Editing a minibinder against a bacterial cupin

The starting design is a 90-residue minibinder with three helices, set against a bacterial cupin type-2 domain-containing protein. The structures and binding effects described here are computed estimates that only experiments could confirm.

Target sequence: MSERDLDSLLAANALAAGENFKVVTLGQTREVSHHVVQIRDREAPHIHKDHDVTVVILRGQGYLMWEKERMDLFAGDILFIPRGAAHYFINTHSGPTVALAIYSPPFDGKDTIPVEQP

Starting binder: HRRRRDLFVFLFRRRRGASLAFFERLKRHYERLLRSLERFLRALDEDENGGDAPEDSRFTRSILRIAAAALERFLRRLREEVKKAKKKKR

Predicted structure:
């Protein structure tokens, strides 16, 4: 079952006490990169200038603020965030929320640009 | 049973200027993305190196299969939105 594989990945890459988030890169193709993200608290508001991102909530819950809209997210939800869109996630789960982030094109490690909350 | 994955539609309805061109561009984007992911998964299944993947690589296939299934549902919704946009020329 794929849930056991996710449990194993998370156990090998658990957030330390006090750690807000952790990213595990699963791999990439020429077109996209795939990452498992754990978030304990929240993100700062930001954009991606040159990357679109697809987020699949694997475990937990919270809400995304996207251009002044609040969107509640639960396990199984899929979200597309186009480049240039200001957004941030706030975790409301008792443990970390876990998501798959798929960047198009492959993420460069640098295209997370802080913005003022809209 | 996950019938209500309407967050996608909500987000695109809230975007000003969401149009047939936007939905068609997004559909093509996800068609390419899904094809790329399926090709990657096939390469992992065939495992030309006899399965000597690192530990994180062993879980990659399972997680990416979850992603592929989710993206197929998402693409199905995009195709429906494209059809609706073509009909709704007012």
């Amino acid at each position: 079952m794929s849930e056991r594989d996710l449990d194993s990945l998370l156990a090998a890459n658990a957030l330390a006490a006090g750690e807000n988030f952790k990213v595990v890169t699963l791999g990439q193709t020429r077109e996209v990169s795939h990452h498992v993200v754990q978030i304990r608290d929240r993100e700062a508001p930001h954009i991606h200038k040159d990357h679109d991102v697809t987020v699949v909530i694997l475990r937990g819950q919270g809400y995304l603020m996207w251009e002044k809209e609040r969107m509640d997210l639960f396990a199984g939800d899929i979200l597309f965030i186009p480049r240039g869109a200001a957004h941030y996630f706030i975790n409301t789960h008792s443990g970390p929320t876990v998501a798959l982030a798929i960047y198009s094109p492959p993420f460069d490690g640098k295209d997370t640009i802080p913005v003022e909350q809209p | 049973h996950r019938r209500r994955r309407d967050l996608f539609v909500f987000l695109f309805r809230r975007r000003r200027g969401a149009s047939l061109a936007f939905f068609e561009r997004l559909k093509r984007h996800y068609e390419r993305l899904l094809r790329s992911l399926e090709r990657f998964l096939r390469a992992l299944d065939e495992d030309e190196n006899g399965g000597d993947a690192p530990e994180d690589s062993r879980f990659t296939r399972s997680i990416l299969r979850i992603a592929a299934a989710a993206l197929e549902r998402f693409l199905r919704r995009l195709r429906e939105e494209v059809k609706k946009a073509k009909k709704k020329k007012r």

The binder's first helix rests Leu11 on target Trp66 and Met71. Its second lays Leu26 and Tyr30 against target Phe80, with hydrogen bonds from Tyr30 to target Thr54 and from Ser36 to target Thr29 and Glu31. The third reaches the target's short N-terminal helix through Phe59 and Ser62, and crosses the target's strands with Ile63, Leu64, Ala70 and Phe74.

Every edit is to the binder. Each candidate is built on and compared with the current lead, which is initially the starting design.

Candidate 1. Q: What happens on changing histidine 29 to arginine and arginine 73 to aspartate? A: The modelled interface deteriorates. In helix 2, His29 only brushes target Asp52, Phe80 and Ser104, whereas Arg29 forms a salt bridge with that aspartate and leans on the phenylalanine. Asp73 makes no lasting contact. Binder Tyr30 loses its hydrogen bond to target Thr54, which may outweigh the new charge pair.

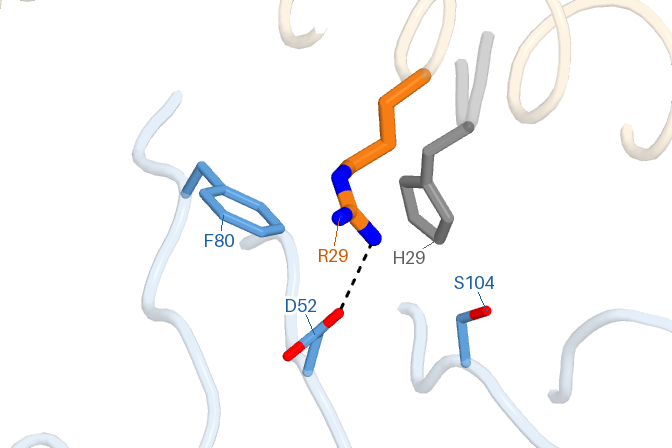
Histidine 29 to arginine near target Asp52, Phe80 and Ser104, with the old side chain gray, the new one orange and target residues blue. The close-ups each come from a single predicted structure, whose polar contacts are dashed; the text follows the consensus of the predictions, so the two can differ.

Candidate 2. Q: How does the binder take leucine 26 to arginine with alanine 70 to glycine? A: Predicted affinity decreases sharply. Leu26 and Ala70 originally rest on target Phe80 and Ile78, respectively, but the edited binder cannot be placed reliably. A charge on a hydrophobic patch or a flexible glycine in helix 3 could be responsible.

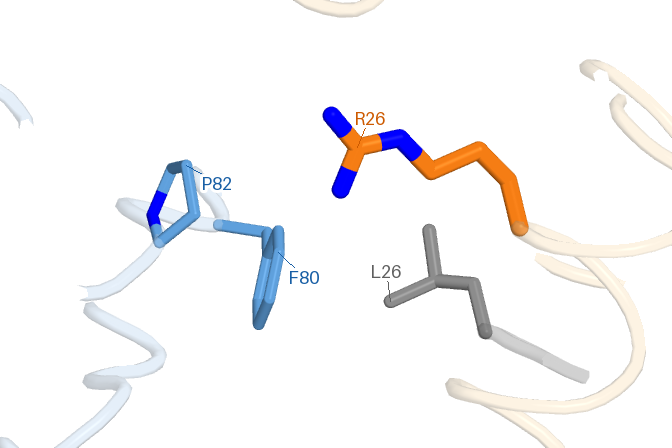
Leucine 26 to arginine beside target Phe80 and Pro82.

Candidate 3. Q: What about histidine 29 to asparagine and leucine 33 to alanine? A: The calculation disfavors the pair. Leu33 in helix 2 reaches target Val32 and Ile102, which alanine is probably too short to do, and His29 makes only glancing contacts. The new binding position is too uncertain to confirm that explanation.

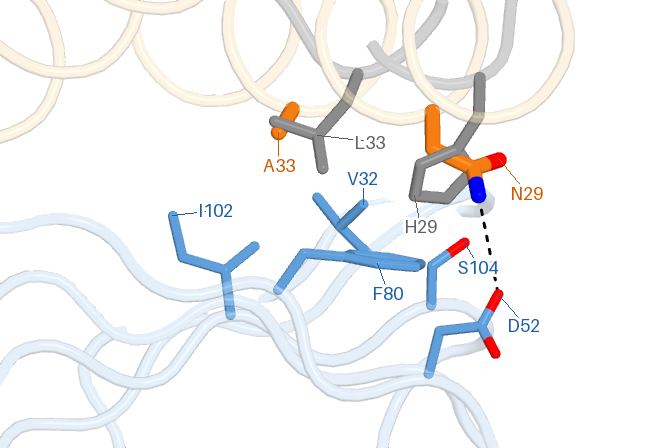
Histidine 29 to asparagine and leucine 33 to alanine, with target Val32, Asp52, Phe80, Ile102 and Ser104.

Candidate 4. Q: What follows from leucine 11 to isoleucine plus serine 36 to glycine? A: Predicted affinity decreases. Leu11 lies against target Trp66 and Met71, while Ile11 merely grazes target Phe80. Glycine lacks the hydroxyl that serine offers target Thr29 and Glu31, and those hydrogen bonds vanish. The binder also shifts position, which either edit could cause.

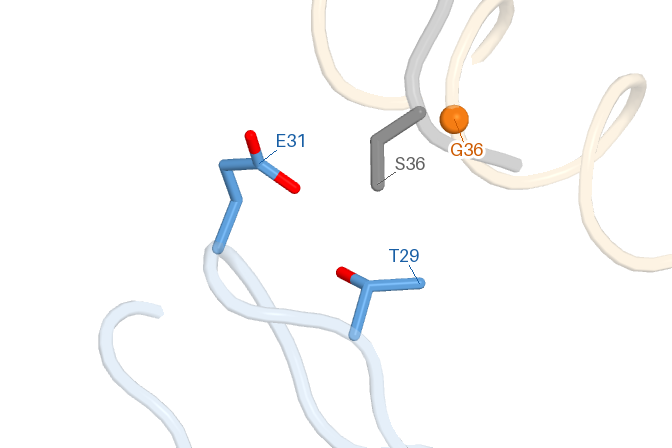
Serine 36 to glycine opposite target Thr29 and Glu31.

Candidate 5. Q: How do arginine 14 to asparagine and serine 36 to lysine fare? A: The modelled interface deteriorates. Position 14 in helix 1 gives up a faint contact with target Glu69. Lys36 lies against target Glu31 without forming a salt bridge, and serine's hydrogen bonds are gone. Opposite charges evidently do not guarantee a pairing.

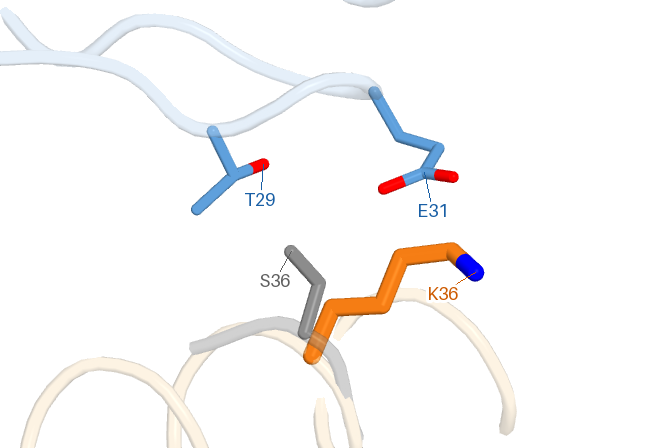
Serine 36 to lysine at target Thr29 and Glu31.

Candidate 6. Q: What comes of phenylalanine 59 to glutamine and threonine 60 to isoleucine, both in helix 3? A: The modelled interface improves, and this becomes the current lead. Phe59 covers target Asp5, Ser8 and Leu9; Gln59 retains only the aspartate, a plausible neighbor for its polar amide. Ile60 keeps threonine's contact with target Leu26 and may suit that greasy surface better. Binder Ile63 also gains target Leu6. The two edits' contributions cannot be separated.

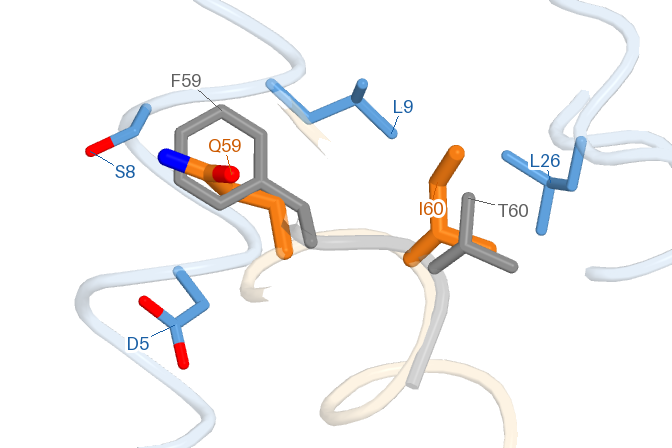
Phenylalanine 59 to glutamine and threonine 60 to isoleucine, with target Asp5, Ser8, Leu9 and Leu26.

Candidate 7. Q: What is the effect of arginine 14 to glutamate with alanine 67 to proline? A: Predicted affinity is essentially unchanged, so the lead stays. Position 14 loses its light touch on target Trp66 and Glu69. Pro67 keeps alanine's contact with target Leu100 and adds target Val56, but proline can strain a helix, and binder Ile63 loses target Val36. Gains and losses may cancel.

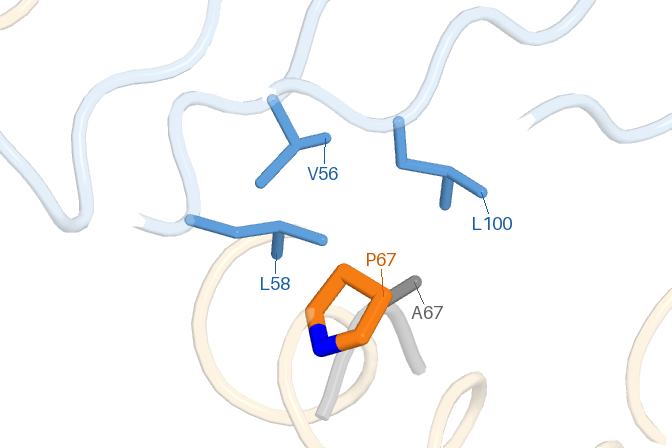
Alanine 67 to proline among target Val56, Leu58 and Leu100.

Candidate 8. Q: Where do histidine 29 to threonine and glutamine 59 to histidine take the design? A: The calculation strongly disfavors them. His59 turns glutamine's contact with target Asp5 into a hydrogen bond and reaches target Ser8. Thr29 loses even histidine's light contacts around target Phe80, and binder Ile63 leaves target Val36. These modest changes do not readily explain so large a drop.

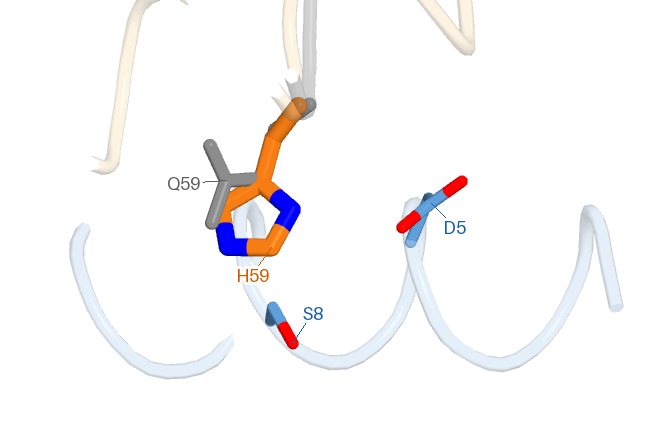
Glutamine 59 to histidine next to target Asp5 and Ser8.

Candidate 9. Q: What results from phenylalanine 10 to asparagine and isoleucine 66 to glycine? A: Predicted affinity increases substantially, making this the current lead. In helix 1, Phe10 sits on target Trp66 and Met71, while Asn10 has no steady partner. In helix 3, Ile66 presses on target Ser2, while Gly66 just skims target Met1. Meanwhile, binder Gln59 gains target Ser8 and Leu9, and binder Ser62 hydrogen-bonds to the backbone of target Ser2. Removing bulk may let the binder settle better, though neither edit is tested alone.

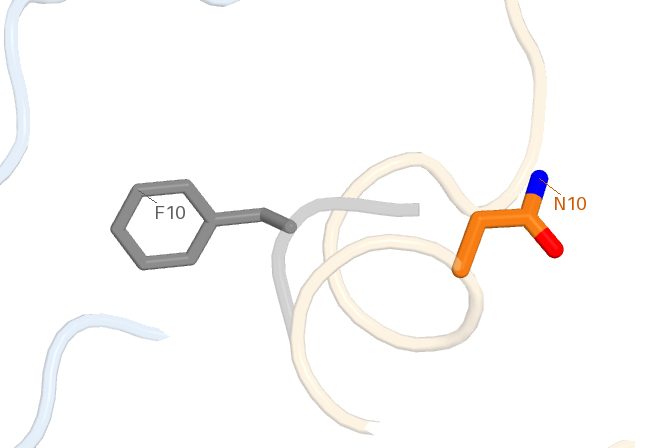
Phenylalanine 10 to asparagine, with the old binder overlaid on the new pose and no target residue near enough to draw.

Candidate 10. Q: On this lead, what do serine 36 to lysine and glutamate 55 to aspartate do? A: The modelled interface deteriorates badly. Lys36 touches target Glu31 and Val32 but again sacrifices serine's hydrogen bonds, and neighboring binder Leu37 loses target His34. Loop position 55 has no stable contact before or after, so the lysine is the likelier cause.

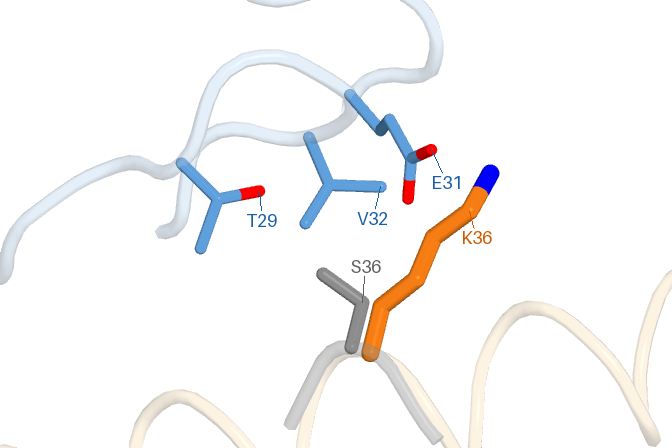
Serine 36 to lysine with target Thr29, Glu31 and Val32.

Candidate 11. Q: How does leucine 7 to serine combine with alanine 70 to isoleucine? A: The calculation rates it about level, and the lead is retained. Ser7 drops leucine's marginal contacts with target Leu73 and Ile78. Ile70 extends alanine's slight touch on target Ile78 into packing that includes target Val56 and Gly76. Binder Leu37 and Phe40 lose target His34, perhaps offsetting that gain.

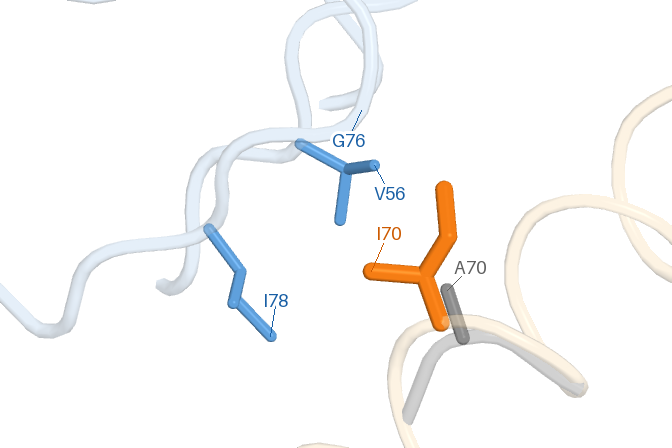
Alanine 70 to isoleucine facing target Val56, Gly76 and Ile78.

Candidate 12. Q: What about arginine 2 to tryptophan and phenylalanine 12 to tyrosine? A: The modelled interface holds about steady, leaving the lead in place. Position 2, in a loop, loses a fleeting contact with target Phe74. Position 12 moves from target Trp66 to target Phe80, trading one aromatic partner for another, plausibly an even exchange.

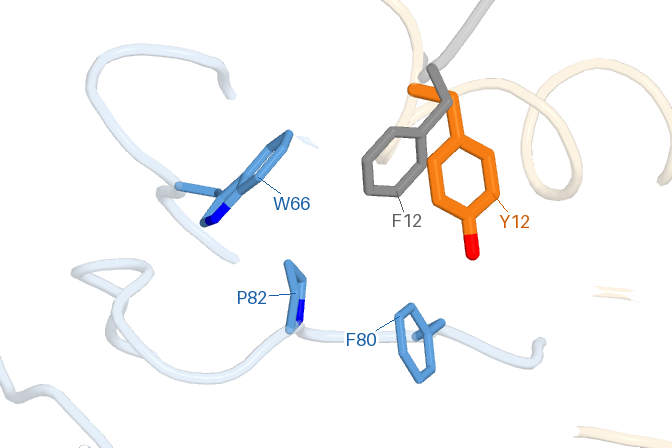
Phenylalanine 12 to tyrosine near target Trp66, Phe80 and Pro82.

Candidate 13. Q: What happens with leucine 7 to proline and arginine 25 to glutamate? A: Predicted affinity decreases. Pro7 settles on target Leu73, which leucine only grazes, and position 25 stays out of steady contact. Farther away, binder Leu37 and Phe40 lose target His34, and binder Gln59 loses target Leu9. Proline may disturb helix 1, but the cause is unclear.

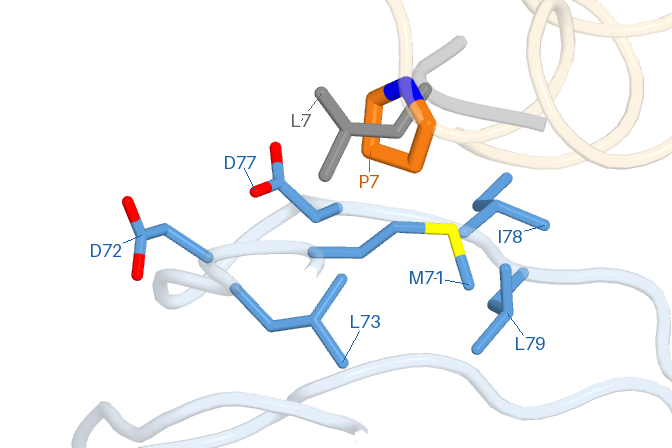
Leucine 7 to proline alongside target Met71, Leu73, Ile78 and Leu79.

Candidate 14. Q: How does leucine 26 to isoleucine pair with alanine 70 to isoleucine? A: This combination is disfavored by the calculation. Ile70 packs as in candidate 11, and Ile26 still meets target Phe80, but binder Tyr30 loses its hydrogen bond to target Thr54. Since Ile70 is tolerated in that earlier pairing, suspicion falls on Ile26, whose branching near the backbone may nudge helix 2.

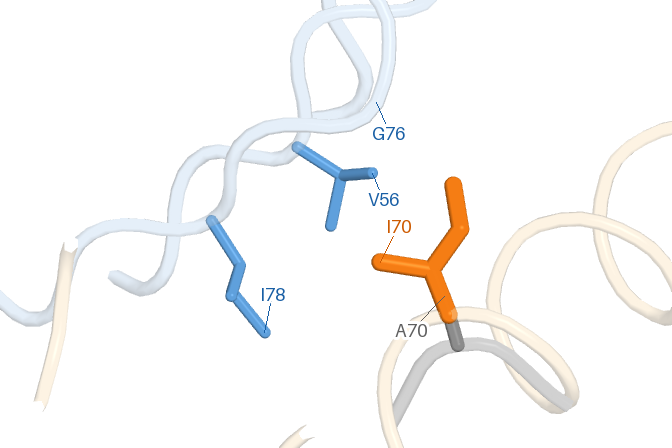
Alanine 70 to isoleucine against target Val56, Gly76 and Ile78.

Candidate 15. Q: What do arginine 14 to valine and phenylalanine 40 to tryptophan bring? A: Predicted affinity decreases steeply. In this lead, Arg14 forms a salt bridge with target Glu69, which Val14 exchanges for contact with target Trp66. Trp40 keeps phenylalanine's partners, target Gly27, Thr29 and His34, and adds target Leu26, while binder Leu64 loses target Leu100. The missing charge pair or crowding by the larger ring could be to blame.

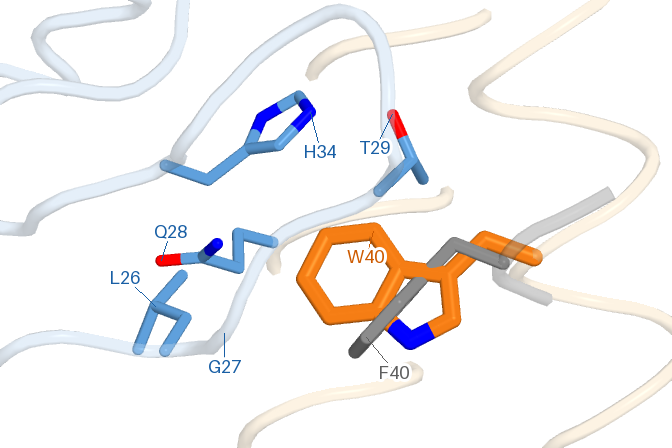
Phenylalanine 40 to tryptophan over target Leu26, Gly27, Thr29 and His34.

Candidate 16. Q: What follows from leucine 7 to lysine and leucine 71 to tyrosine? A: The modelled interface deteriorates. Lys7 engages more than leucine does, hydrogen-bonding to the backbone of target Asp72. Position 71 leaves target Ile78, and its tyrosine meets target Ile102 and hydrogen-bonds to target His34. Binder Leu33 and Phe40 lose those same partners, suggesting that the tyrosine displaces existing packing.

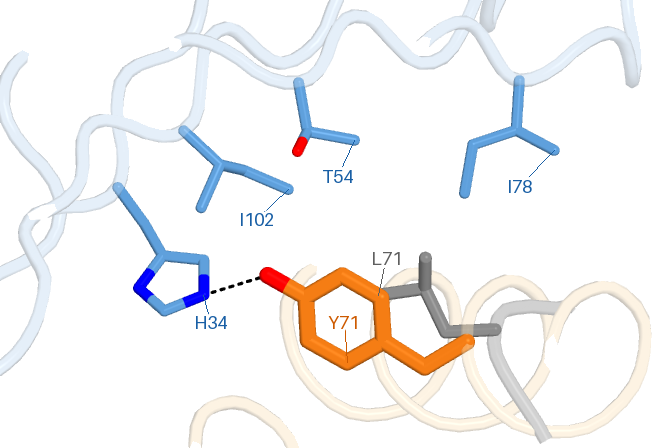
Leucine 71 to tyrosine amid target His34, Thr54, Ile78 and Ile102.

Candidate 17. Q: How do leucine 7 to aspartate and histidine 29 to asparagine perform? A: They are heavily disfavored by the calculation. His29 rests on target Phe80 in this lead, and Asn29 scarcely reaches it. Asp7 trades faint contacts with target Leu73 and Ile78 for one with target Met71. Losing the histidine ring may matter, as may placing a charge near hydrophobic residues.

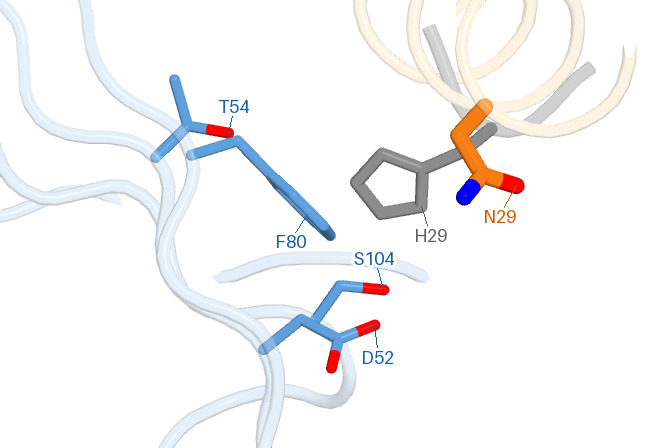
Histidine 29 to asparagine near target Asp52, Thr54, Phe80 and Ser104.

Candidate 18. Q: What is the result of serine 36 to histidine and arginine 39 to histidine? A: Predicted affinity decreases. His36 keeps a hydrogen bond to target Glu31 but loses the one to target Thr29. His39 only brushes that threonine and forfeits arginine's salt bridge with the glutamate. Histidine, shorter than arginine and usually uncharged, seems a poor substitute here.

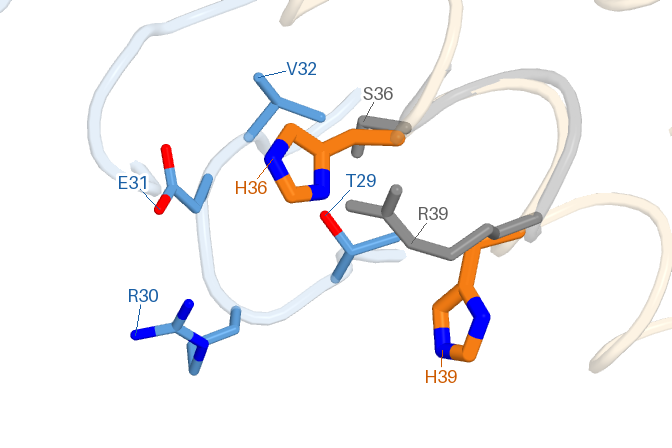
Serine 36 to histidine and arginine 39 to histidine, with target Thr29, Arg30, Glu31 and Val32.

The best design overall is candidate 9, which carries phenylalanine 59 to glutamine, threonine 60 to isoleucine, phenylalanine 10 to asparagine and isoleucine 66 to glycine. The calculation strongly favors it over the start and models its interface with confidence.

Final binder: HRRRRDLFVNLFRRRRGASLAFFERLKRHYERLLRSLERFLRALDEDENGGDAPEDSRQIRSILRGAAAALERFLRRLREEVKKAKKKKR

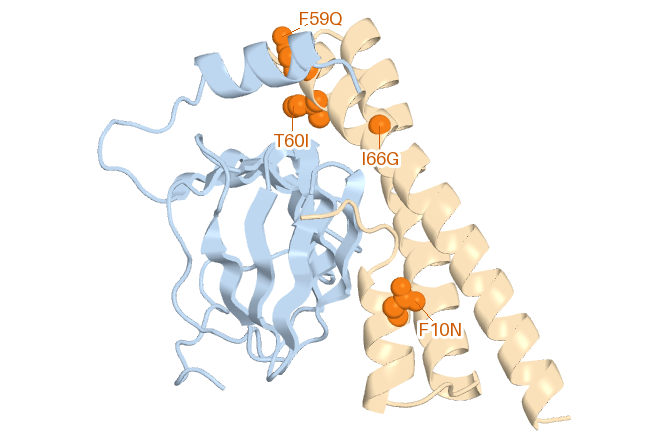
The final complex, with the target pale blue, the binder pale orange and side chains that differ from the start as orange spheres.

What does this target want from a binder? The predictions favor hydrophobic coverage of its strands: binder Leu26, His29 and Tyr30 around target Phe80, Leu33 on target Ile102, Phe40 on target His34, Ile60 and Leu64 on target Leu26, and Leu71 on target Ile78. Binder Leu11 and Phe12 cover target Trp66.

They also favor well-placed polar groups: hydroxyls at binder 30 and 36 for target Thr54 and the Thr29–Glu31 loop, and arginines at binder 14 and 39 for target Glu69 and Glu31. At the target's N-terminal helix, the preferred binder offers polar Gln59 and Ser62 with hydrophobic Ile63. Reduced bulk at binder 10 and 66 is favored as a pair.

The predictions argue against replacing binder Leu26, His29 or Ser36, since every candidate that does so is disfavored, although each carries a second edit. They also caution against larger rings at binder 40 and 71, and against gaining a new contact at the cost of established ones.